Antibody Fv variants against a FaeA-like protein

The target is a FaeA-like protein from Alphaproteobacteria: MSRCHQSTSTAAFVSIQSAMAHLERVVLKVLDEYPDGLTVDETCARAEYPRYSLQPRFTALKDRRVIRDTGLRRPNVSGRNAIVWRACHHDRREAQA

The starting Fv, with its heavy chain (HC) and light chain (LC) each numbered sequentially: VH: QVQLQESGPGLVKPSETLSLTCTVSGFDIKSYEGHWVRQAPGKGLEWLGVIDSDGDTYYNTPFTSRLTISVDTSKNQFSLKLSSVTAADTAVYYCAREDDIYFDHWGQGTLVTVSS VL: EIVLTQSPDFQSVTPKEKVTITCRASQSVGKELHWYQQKPDQSPKLLIKHISELVSGIPSRFSGSGSGTDFTLTINSLEAEDAATYYCQQTKKSPATFGQGTKLEIK

Folding the sequences together gives this model.
């Protein structure tokens, strides 16, 4: 189970977004619009960007703890189960609600 | 300093396999996408394909049956093989680095002539 | 596949004049439209990324504009060293594609 930054505030999250590379912001924008999470294939389809451009960004975002593995799986295009990813910002938003 | 350099034979016989290597320095190929682009004499740029750091490859449709792109991360190199070449494959071949979707650095190019 | 059509194919220009090159995409490419310069016997060089973002080290006489499907590269005061072929590129959809090129020559 991937972990989010436990103490990251909304202001810290906005600061992280402004420092991100262009394609990382594309991924995060789509995941922000889908609070329940998306696979890589689902993210690429909604963003309308090539898989080879977006897929590597998930690793960078996960390593920086900006997105997390939800524990859910959904089939990708090949039929294999793929990780359902979620923006960590949604966890903090829900905890504050 | 970021540099890319293509190397390989400049002359290839029809029906054989064209094989090129891009050696990179000043960055780690694992952190970027490596592209191949070619330019027939007097013509424009044609995108051939890409390899990402995980070794996944994506090819332009006309080349899917003939093109293989590979990477050797320990040597900081990525390579192209194009099988069953014809005179139509005569071109200058470039490798290029993708940084955040655009190609920010290109190799100098190497001319490959397909001729008997 | 997204086709990029540049205009003109060729232009002979006098130094200090303003030059405008257009690029039309067969479908929307968002902001993923980039411009490259290729001097004779050289590799392409990135000039402008994301429509209008000038790359570090590129002279300010170069600029880009446009949106969606219609894009323009402008050279406000042509220098002799700007004689080259210019290509637009889209990277929004695979395969990445280039325009056919616009060759600029000095009168």
């Amino acid at each position: 189970m991937s972990r989010c930054h436990q103490s990251t505030s909304t202001a810290a999250f906005v600061s992280i977004q402004s420092a991100m590379a262009h394609l990382e912001r594309v991924v995060l924008k789509v995941l922000d619009e889908y609070p329940d999470g998306l696979t890589v294939d689902e993210t690429c389809a909604r963003a309308e960007y090539p898989r080879y451009s977006l897929q590597p960004r998930f690793t960078a975002l996960k390593d920086r703890r900006v997105i997390r593995d939800t524990g859910l799986r959904r089939p990708n295009v090949s039929g294999r189960n793929a990780i359902v990813w979620r923006a960590c910002h949604h966890d903090r938003r829900e905890a504050q609600a | 300093q970021v540099q890319l350099q293509e190397s390989g034979p400049g002359l290839v016989k029809p029906s054989e396999t064209l094989s090129l290597t891009c050696t990179v320095s000043g960055f780690d190929i694992k952190s970027y996408e490596g592209h191949w682009v070619r330019q027939a004499p007097g013509k424009g740029l044609e995108w051939l394909g890409v390899i990402d750091s995980d070794g996944d490859t994506y090819y332009n449709t006309p080349f899917t049956s003939r093109l293989t792109i590979s990477v050797d991360t320990s040597k900081n190199q990525f390579s192209l093989k194009l099988s069953s070449v014809t005179a139509a494959d005569t071109a200058v071949y470039y490798c290029a680095r993708e940084d955040d979707i655009y190609f920010d650095h290109w190799g100098q190019g190497t001319l490959v002539t397909v001729s008997s | 596949e997204i086709v990029l059509t540049q205009s003109p194919d060729f232009q002979s220009v006098t130094p200090k004049e303003k030059v405008t090159i257009t690029c039309r995409a067969s479908q929307s490419v968002g902001k993923e439209l980039h411009w490259y310069q290729q001097k004779p016997d050289q590799s392409p060089k990135l000039l402008i990324k994301h429509i209008s973002e000038l790359v570090s080290g590129i002279p300010s006489r170069f600029s880009g504009s446009g949106s969606g499907t219609d894009f323009t590269l402008t050279i406000n005061s042509l220098e002799a060293e700007d004689a080259a072929t210019y290509y637009c590129q889209q990277t929004k959809k695979s395969p990445a594609t280039f325009g056919q090129g616009t060759k600029l020559e000095i009168k």

All structures and binding outcomes here are computational predictions, and none comes from an assay.

The first variant changes HC Glu98 to Trp and LC Ser94 to Val, and the predicted consequence for binding is a large loss. In the starting design, HC Glu98 grazes target Leu23, Tyr52 and Ser53, while LC Ser94 rests against target Pro50 and Tyr52. The variant cannot be placed reliably on the target. A bulky indole in CDR-H3 or a branched valine in CDR-L3 could crowd the area around Tyr52, but their effects cannot be separated.

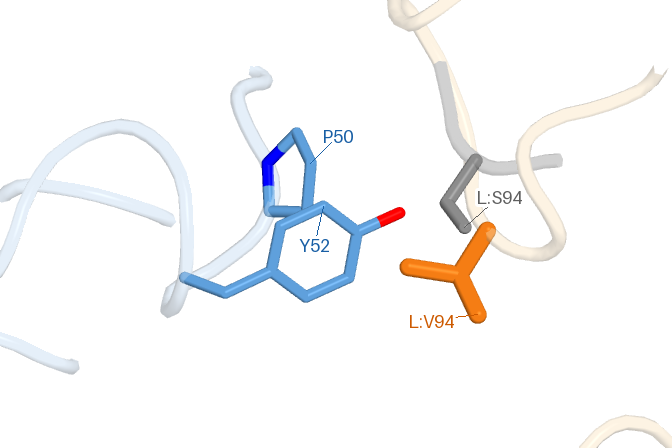
LC Ser94 to Val beside target Pro50 and Tyr52, with the old side chain in gray, the new one in orange and target residues in blue. The close-ups each come from a single predicted structure, whose polar contacts are dashed; the text goes by what most predictions agree on, which may be fewer bonds.

Grafting LC Glu32 to Asp onto the starting design greatly loosens its modelled grip. This CDR-L1 glutamate hydrogen bonds to target His22 and Tyr49 and lies against both. With aspartate, no dependable complex emerges. The charge is the same and the side chain is one methylene shorter, which suggests that reach matters here.

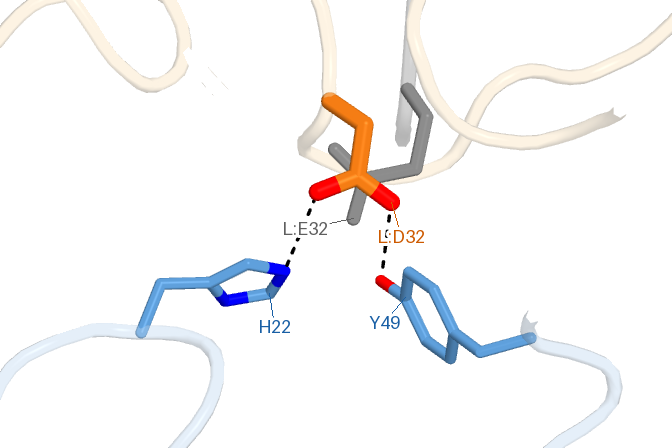
LC Glu32 to Asp, with target His22 and Tyr49.

Changing HC Asp54 to Glu together with HC Tyr58 to Ile sharply reduces predicted affinity. Both sit in CDR-H2, where Asp54 hydrogen bonds to target Gln55 and Tyr58 leans on target Tyr52. The new contacts are too uncertain to read. A longer acid may misalign the hydrogen bond, and isoleucine lacks the flat face of a ring, so either change could be responsible.

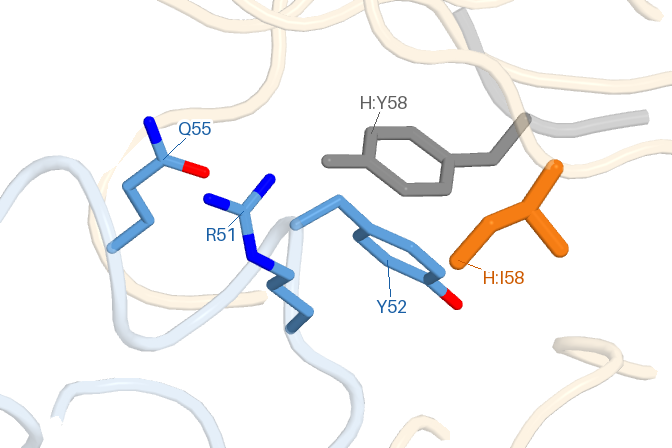
HC Tyr58 to Ile, with target Arg51, Tyr52 and Gln55.

The variant with HC Tyr58 to Asn and LC Ser94 to Phe is expected to bind far more loosely than the starting design. Both original residues touch target Tyr52, and the serine also meets target Pro50. No trustworthy arrangement is found after the changes. Taking a ring from one neighbour of Tyr52 and adding a ring to another may leave a gap on one side and crowding on the other.

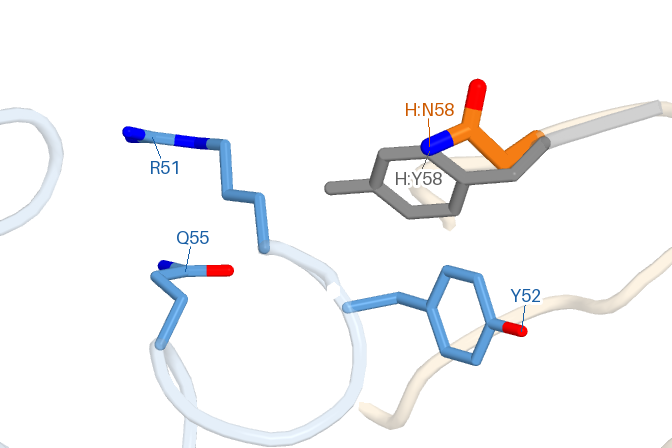
HC Tyr58 to Asn, laid onto the starting design's pose, with target Arg51, Tyr52 and Gln55.

By the model's reckoning, LC Lys92 to Glu makes a much weaker binder. The CDR-L3 lysine hydrogen bonds to the backbone of target Ala47 and Glu48 and runs alongside target Tyr49, whereas the variant has no well-defined position on the target. A glutamate side chain cannot donate hydrogen bonds to backbone carbonyls and brings negative charge near Glu48, which plausibly explains the loss.

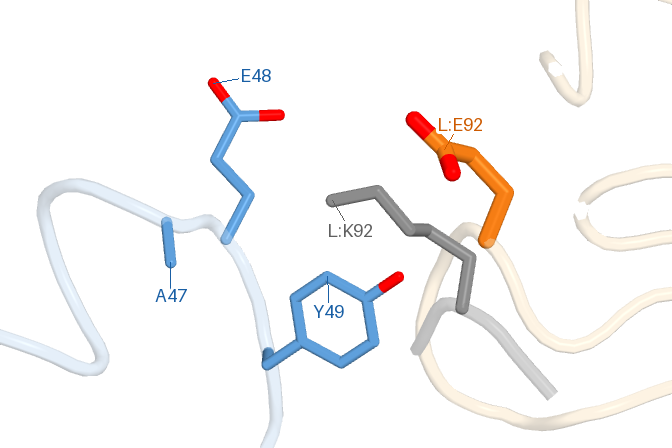
LC Lys92 to Glu, with target Ala47, Glu48 and Tyr49.

For HC Tyr58 to Arg on its own, the computed result is a large loss of binding. The tyrosine ring that met target Tyr52 gives way to a flexible, charged side chain, and the complex is no longer modelled with confidence. A preference for an aromatic residue would fit this variant and the isoleucine and asparagine ones, though only this one isolates the position.

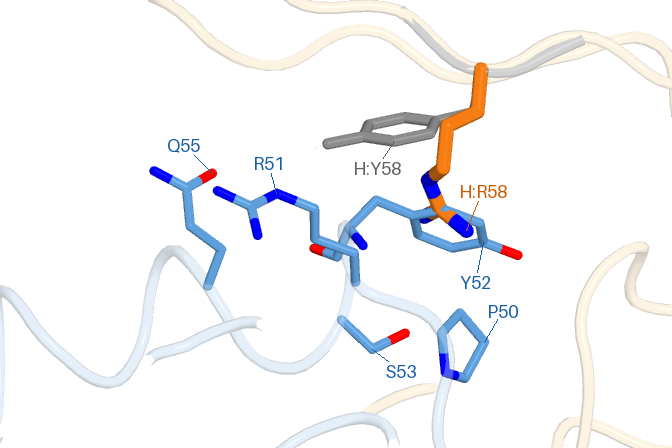
HC Tyr58 to Arg, laid onto the starting design's pose, with target Pro50, Arg51, Tyr52, Ser53 and Gln55.

Introducing HC Ile101 to Phe and LC Lys93 to Leu severely weakens the predicted hold on the target. HC Ile101, in CDR-H3, sits against target Leu23 and Tyr49, while LC Lys93 only skims target Pro50. The variant yields no reliable contacts. Phenylalanine may be too large for the space, although the LC change could contribute. The starting design remains the best design so far.

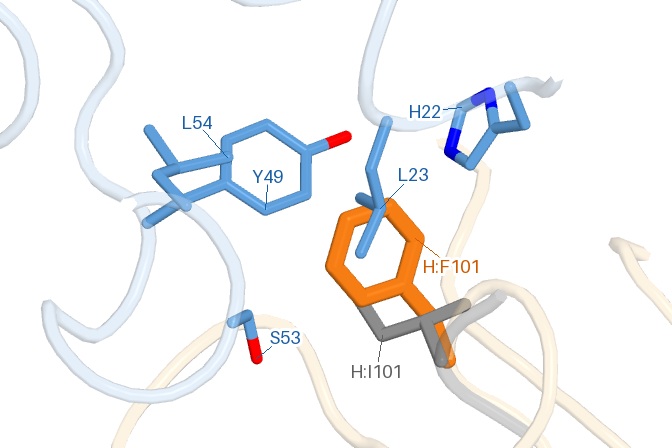
HC Ile101 to Phe, laid onto the starting design's pose, with target His22, Leu23, Tyr49, Ser53 and Leu54.

The paired changes HC Ser53 to Thr and HC Asp56 to Glu enhance predicted affinity. In CDR-H2, Ser53 has no lasting contact with the target, but threonine, with its extra methyl group, reaches target Pro56. Asp56 brushes target Gln55, and the glutamate finds no steady partner. The new nonpolar contact is a plausible reason for the gain, but neither change is tested alone. Both are carried forward.

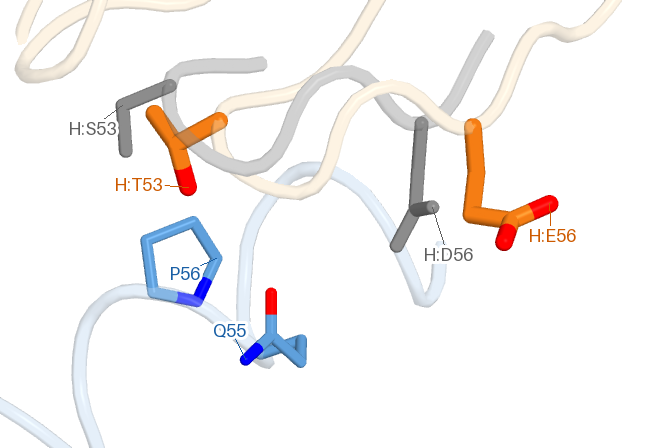
HC Ser53 to Thr and HC Asp56 to Glu, with target Gln55 and Pro56.

With HC Ile101 to Gly, binding is expected to be far tighter than in the best design so far. Isoleucine presses against target Leu23, Tyr49 and Ser53, whereas glycine makes only glancing contact with target Leu23 and Arg57. LC Glu32 also stops packing against target His22. These lost contacts do not explain a gain. Removing the side chain may relieve crowding, or let CDR-H3 adopt a backbone shape that other residues disfavor. The glycine is kept.

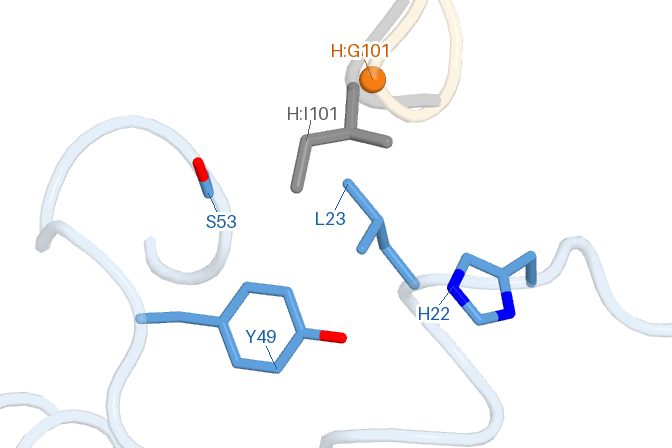
HC Ile101 to Gly, with target His22, Leu23, Tyr49 and Ser53.

The model rates the HC Gly101 to Thr variant a much weaker binder than the best design so far. Threonine settles against target Leu23, and LC Glu32 regains its packing with target His22. However, LC Ser94 no longer rests on target Tyr52, and LC Lys31 comes close to target Arg25, another positive charge. Even a small side chain here seems to shift the fit elsewhere, so glycine stays.

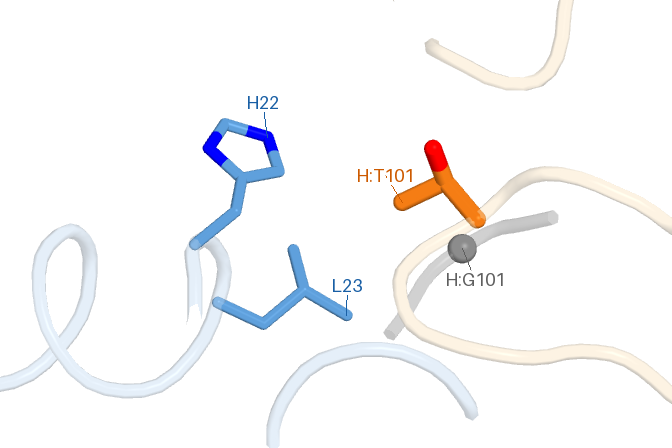
HC Gly101 to Thr, with target His22 and Leu23.

HC Gly101 to Leu combined with LC Ser94 to Arg brings a large loss in predicted binding. Leucine contacts target Leu23 and Ser53 more fully than glycine does. The arginine keeps serine's contact with target Tyr52 and adds a backbone hydrogen bond to it, but gives up target Pro50. Meanwhile HC Val50 and HC Asp52 lose their packing against Tyr52, as does HC Thr53 against target Pro56. Added bulk at either position may lever CDR-H2 away, and neither change is kept.

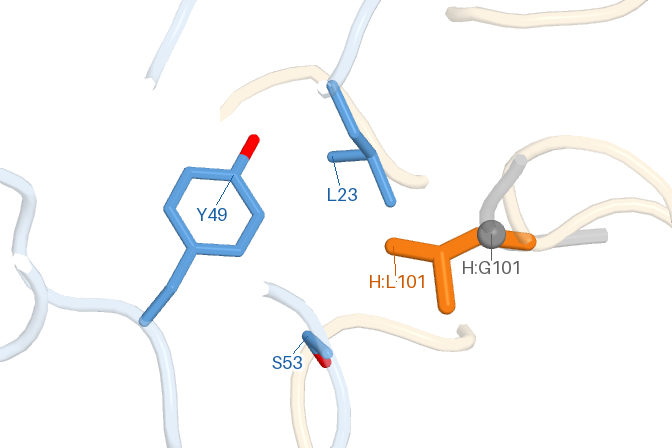
HC Gly101 to Leu, with target Leu23, Tyr49 and Ser53.

Adding HC Glu98 to Ile and LC Lys31 to Tyr to the best design so far loosens its modelled grip. Isoleucine loses the glutamate's faint contacts with target Leu23, Tyr52 and Arg57, while the CDR-L1 tyrosine lies against target His22 as the lysine does. Elsewhere, HC His35 now meets target Tyr52, and HC Asp52 forms a salt bridge with target Arg51. The contacts give no clear reason for the decline. Both changes are dropped.

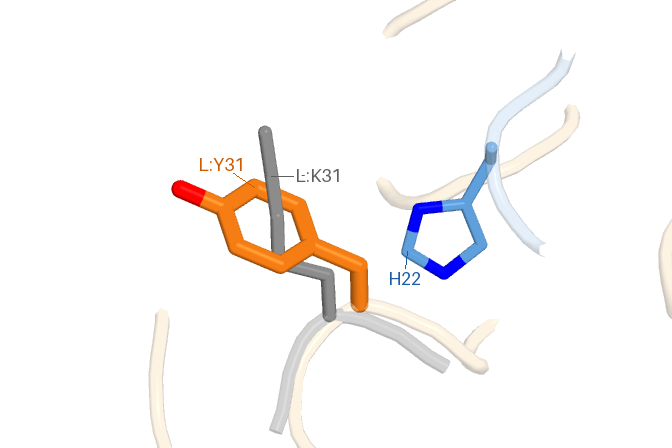
LC Lys31 to Tyr, with target His22.

The HC Glu33 to Asn change raises computed affinity. In CDR-H1, the glutamate forms a salt bridge with target Arg57. Asparagine instead hydrogen bonds to the backbone of target Tyr52, and the framework residue HC Trp47 comes back against that tyrosine, as in the starting design. A shorter, neutral amide costs less to remove from water and may allow a closer fit, which could outweigh the salt bridge. This variant becomes the best design so far.

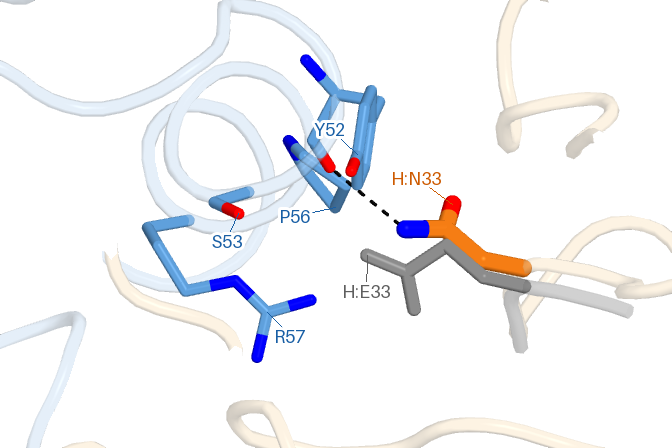
HC Glu33 to Asn, with target Tyr52, Ser53, Pro56 and Arg57.

The LC Lys92 to Arg variant is expected to bind about on par with the best design so far. Arginine preserves the hydrogen bonds to the backbone of target Ala47 and Glu48, along with the contact with target Tyr49. Set beside the glutamate variant, this suggests that the position calls for a long, positively charged donor, and that either basic residue serves. Lysine is retained.

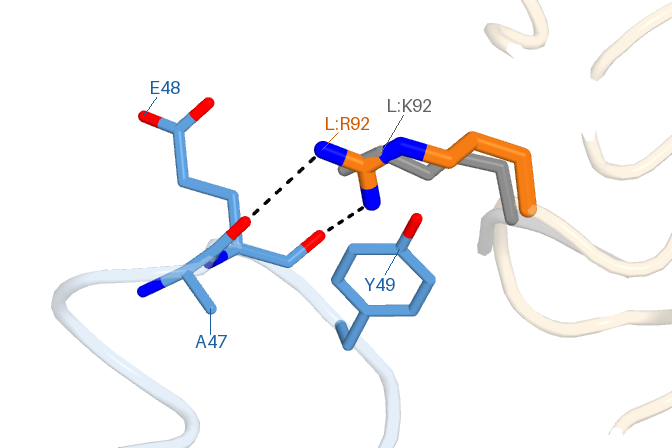
LC Lys92 to Arg, with target Ala47, Glu48 and Tyr49.

As modelled, HC Gly101 to Val gives a far weaker binder than the best design so far. Valine turns glycine's light touch on target Leu23 into firm contact, and LC Glu32 again packs against target His22. In exchange, HC Trp47 loses target Tyr52 and HC Asp100 loses target Ala21. Polar threonine and nonpolar valine both fare poorly, so size or backbone freedom probably matters more here than polarity. Glycine remains.

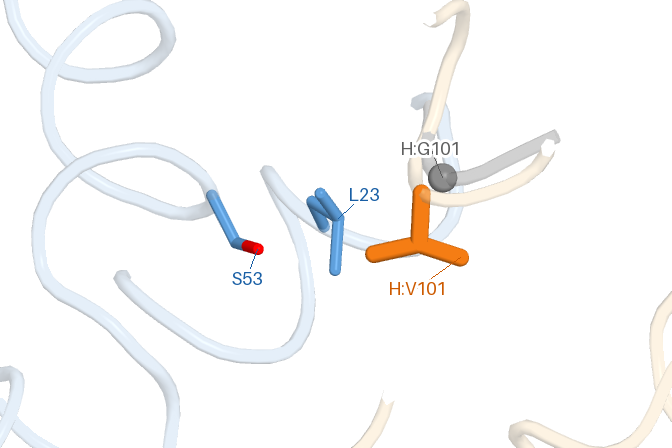
HC Gly101 to Val, with target Leu23 and Ser53.

LC Ala96 to Thr makes no appreciable difference to predicted binding. At this CDR-L3 position, alanine and threonine both only just reach target Tyr52. The added hydroxyl and methyl groups appear to be tolerated without finding anything useful on the target, and alanine is kept.

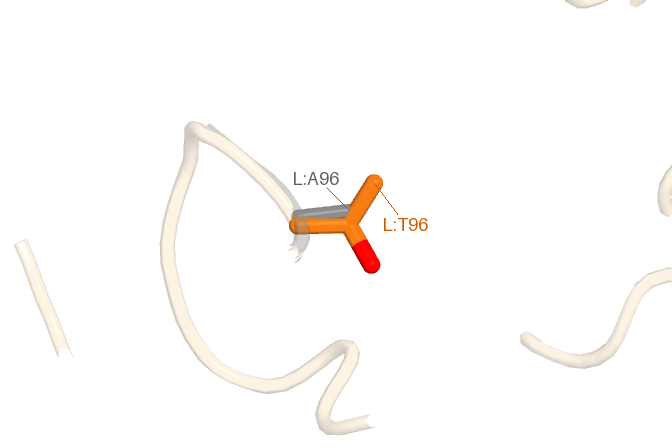
LC Ala96 to Thr, with no target residue near enough to be drawn.

The best design overall carries HC Glu33 to Asn, HC Ser53 to Thr, HC Asp56 to Glu and HC Ile101 to Gly. It is predicted to bind far better than the starting design, and its interface is modelled with confidence. Its sequence is: VH: QVQLQESGPGLVKPSETLSLTCTVSGFDIKSYNGHWVRQAPGKGLEWLGVIDTDGETYYNTPFTSRLTISVDTSKNQFSLKLSSVTAADTAVYYCAREDDGYFDHWGQGTLVTVSS VL: EIVLTQSPDFQSVTPKEKVTITCRASQSVGKELHWYQQKPDQSPKLLIKHISELVSGIPSRFSGSGSGTDFTLTINSLEAEDAATYYCQQTKKSPATFGQGTKLEIK

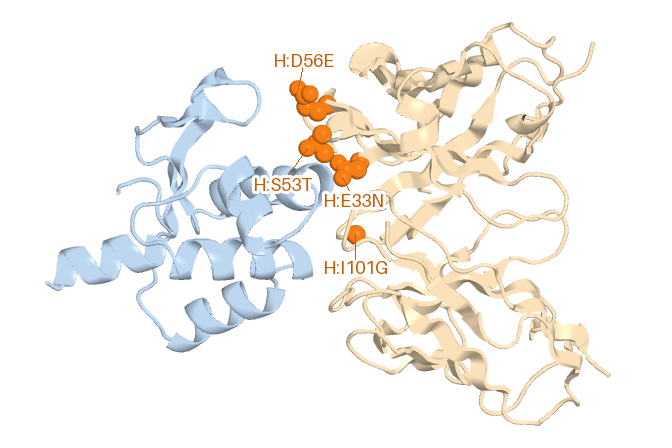
The whole final complex, with the target in pale blue, the binder in pale orange and the side chains that differ from the start as orange spheres.

The predictions favor a binder that surrounds target Tyr52. HC Trp47, Val50, Asp52 and Tyr58 lie against it, LC Ser94 adds packing and a hydrogen bond, and HC Asn33 engages its backbone. An aromatic ring appears to suit HC 58, and a neutral amide does better than glutamate at HC 33. Small serine is the safest choice at LC 94, though larger residues are only tried alongside other changes. Nearby, the short polar side chains of HC Thr53 and Asp54 hydrogen bond to target Gln55, and the threonine also covers target Pro56.

The rest of the interface centres on target His22 and Tyr49. Here the predictions favor the full reach of glutamate at LC 32, and lysine or arginine at LC 92 for the backbone of target Ala47 and Glu48. HC Asp100 hydrogen bonds to the backbone of target His22 and Leu23, while LC Lys31 and His50 flank His22. Glycine is the preferred residue at HC 101. The changes to avoid are shortening LC Glu32, reversing the charge at LC 92, removing the ring at HC 58, and placing a bulky or branched side chain at HC 101, even when it adds contact with target Leu23.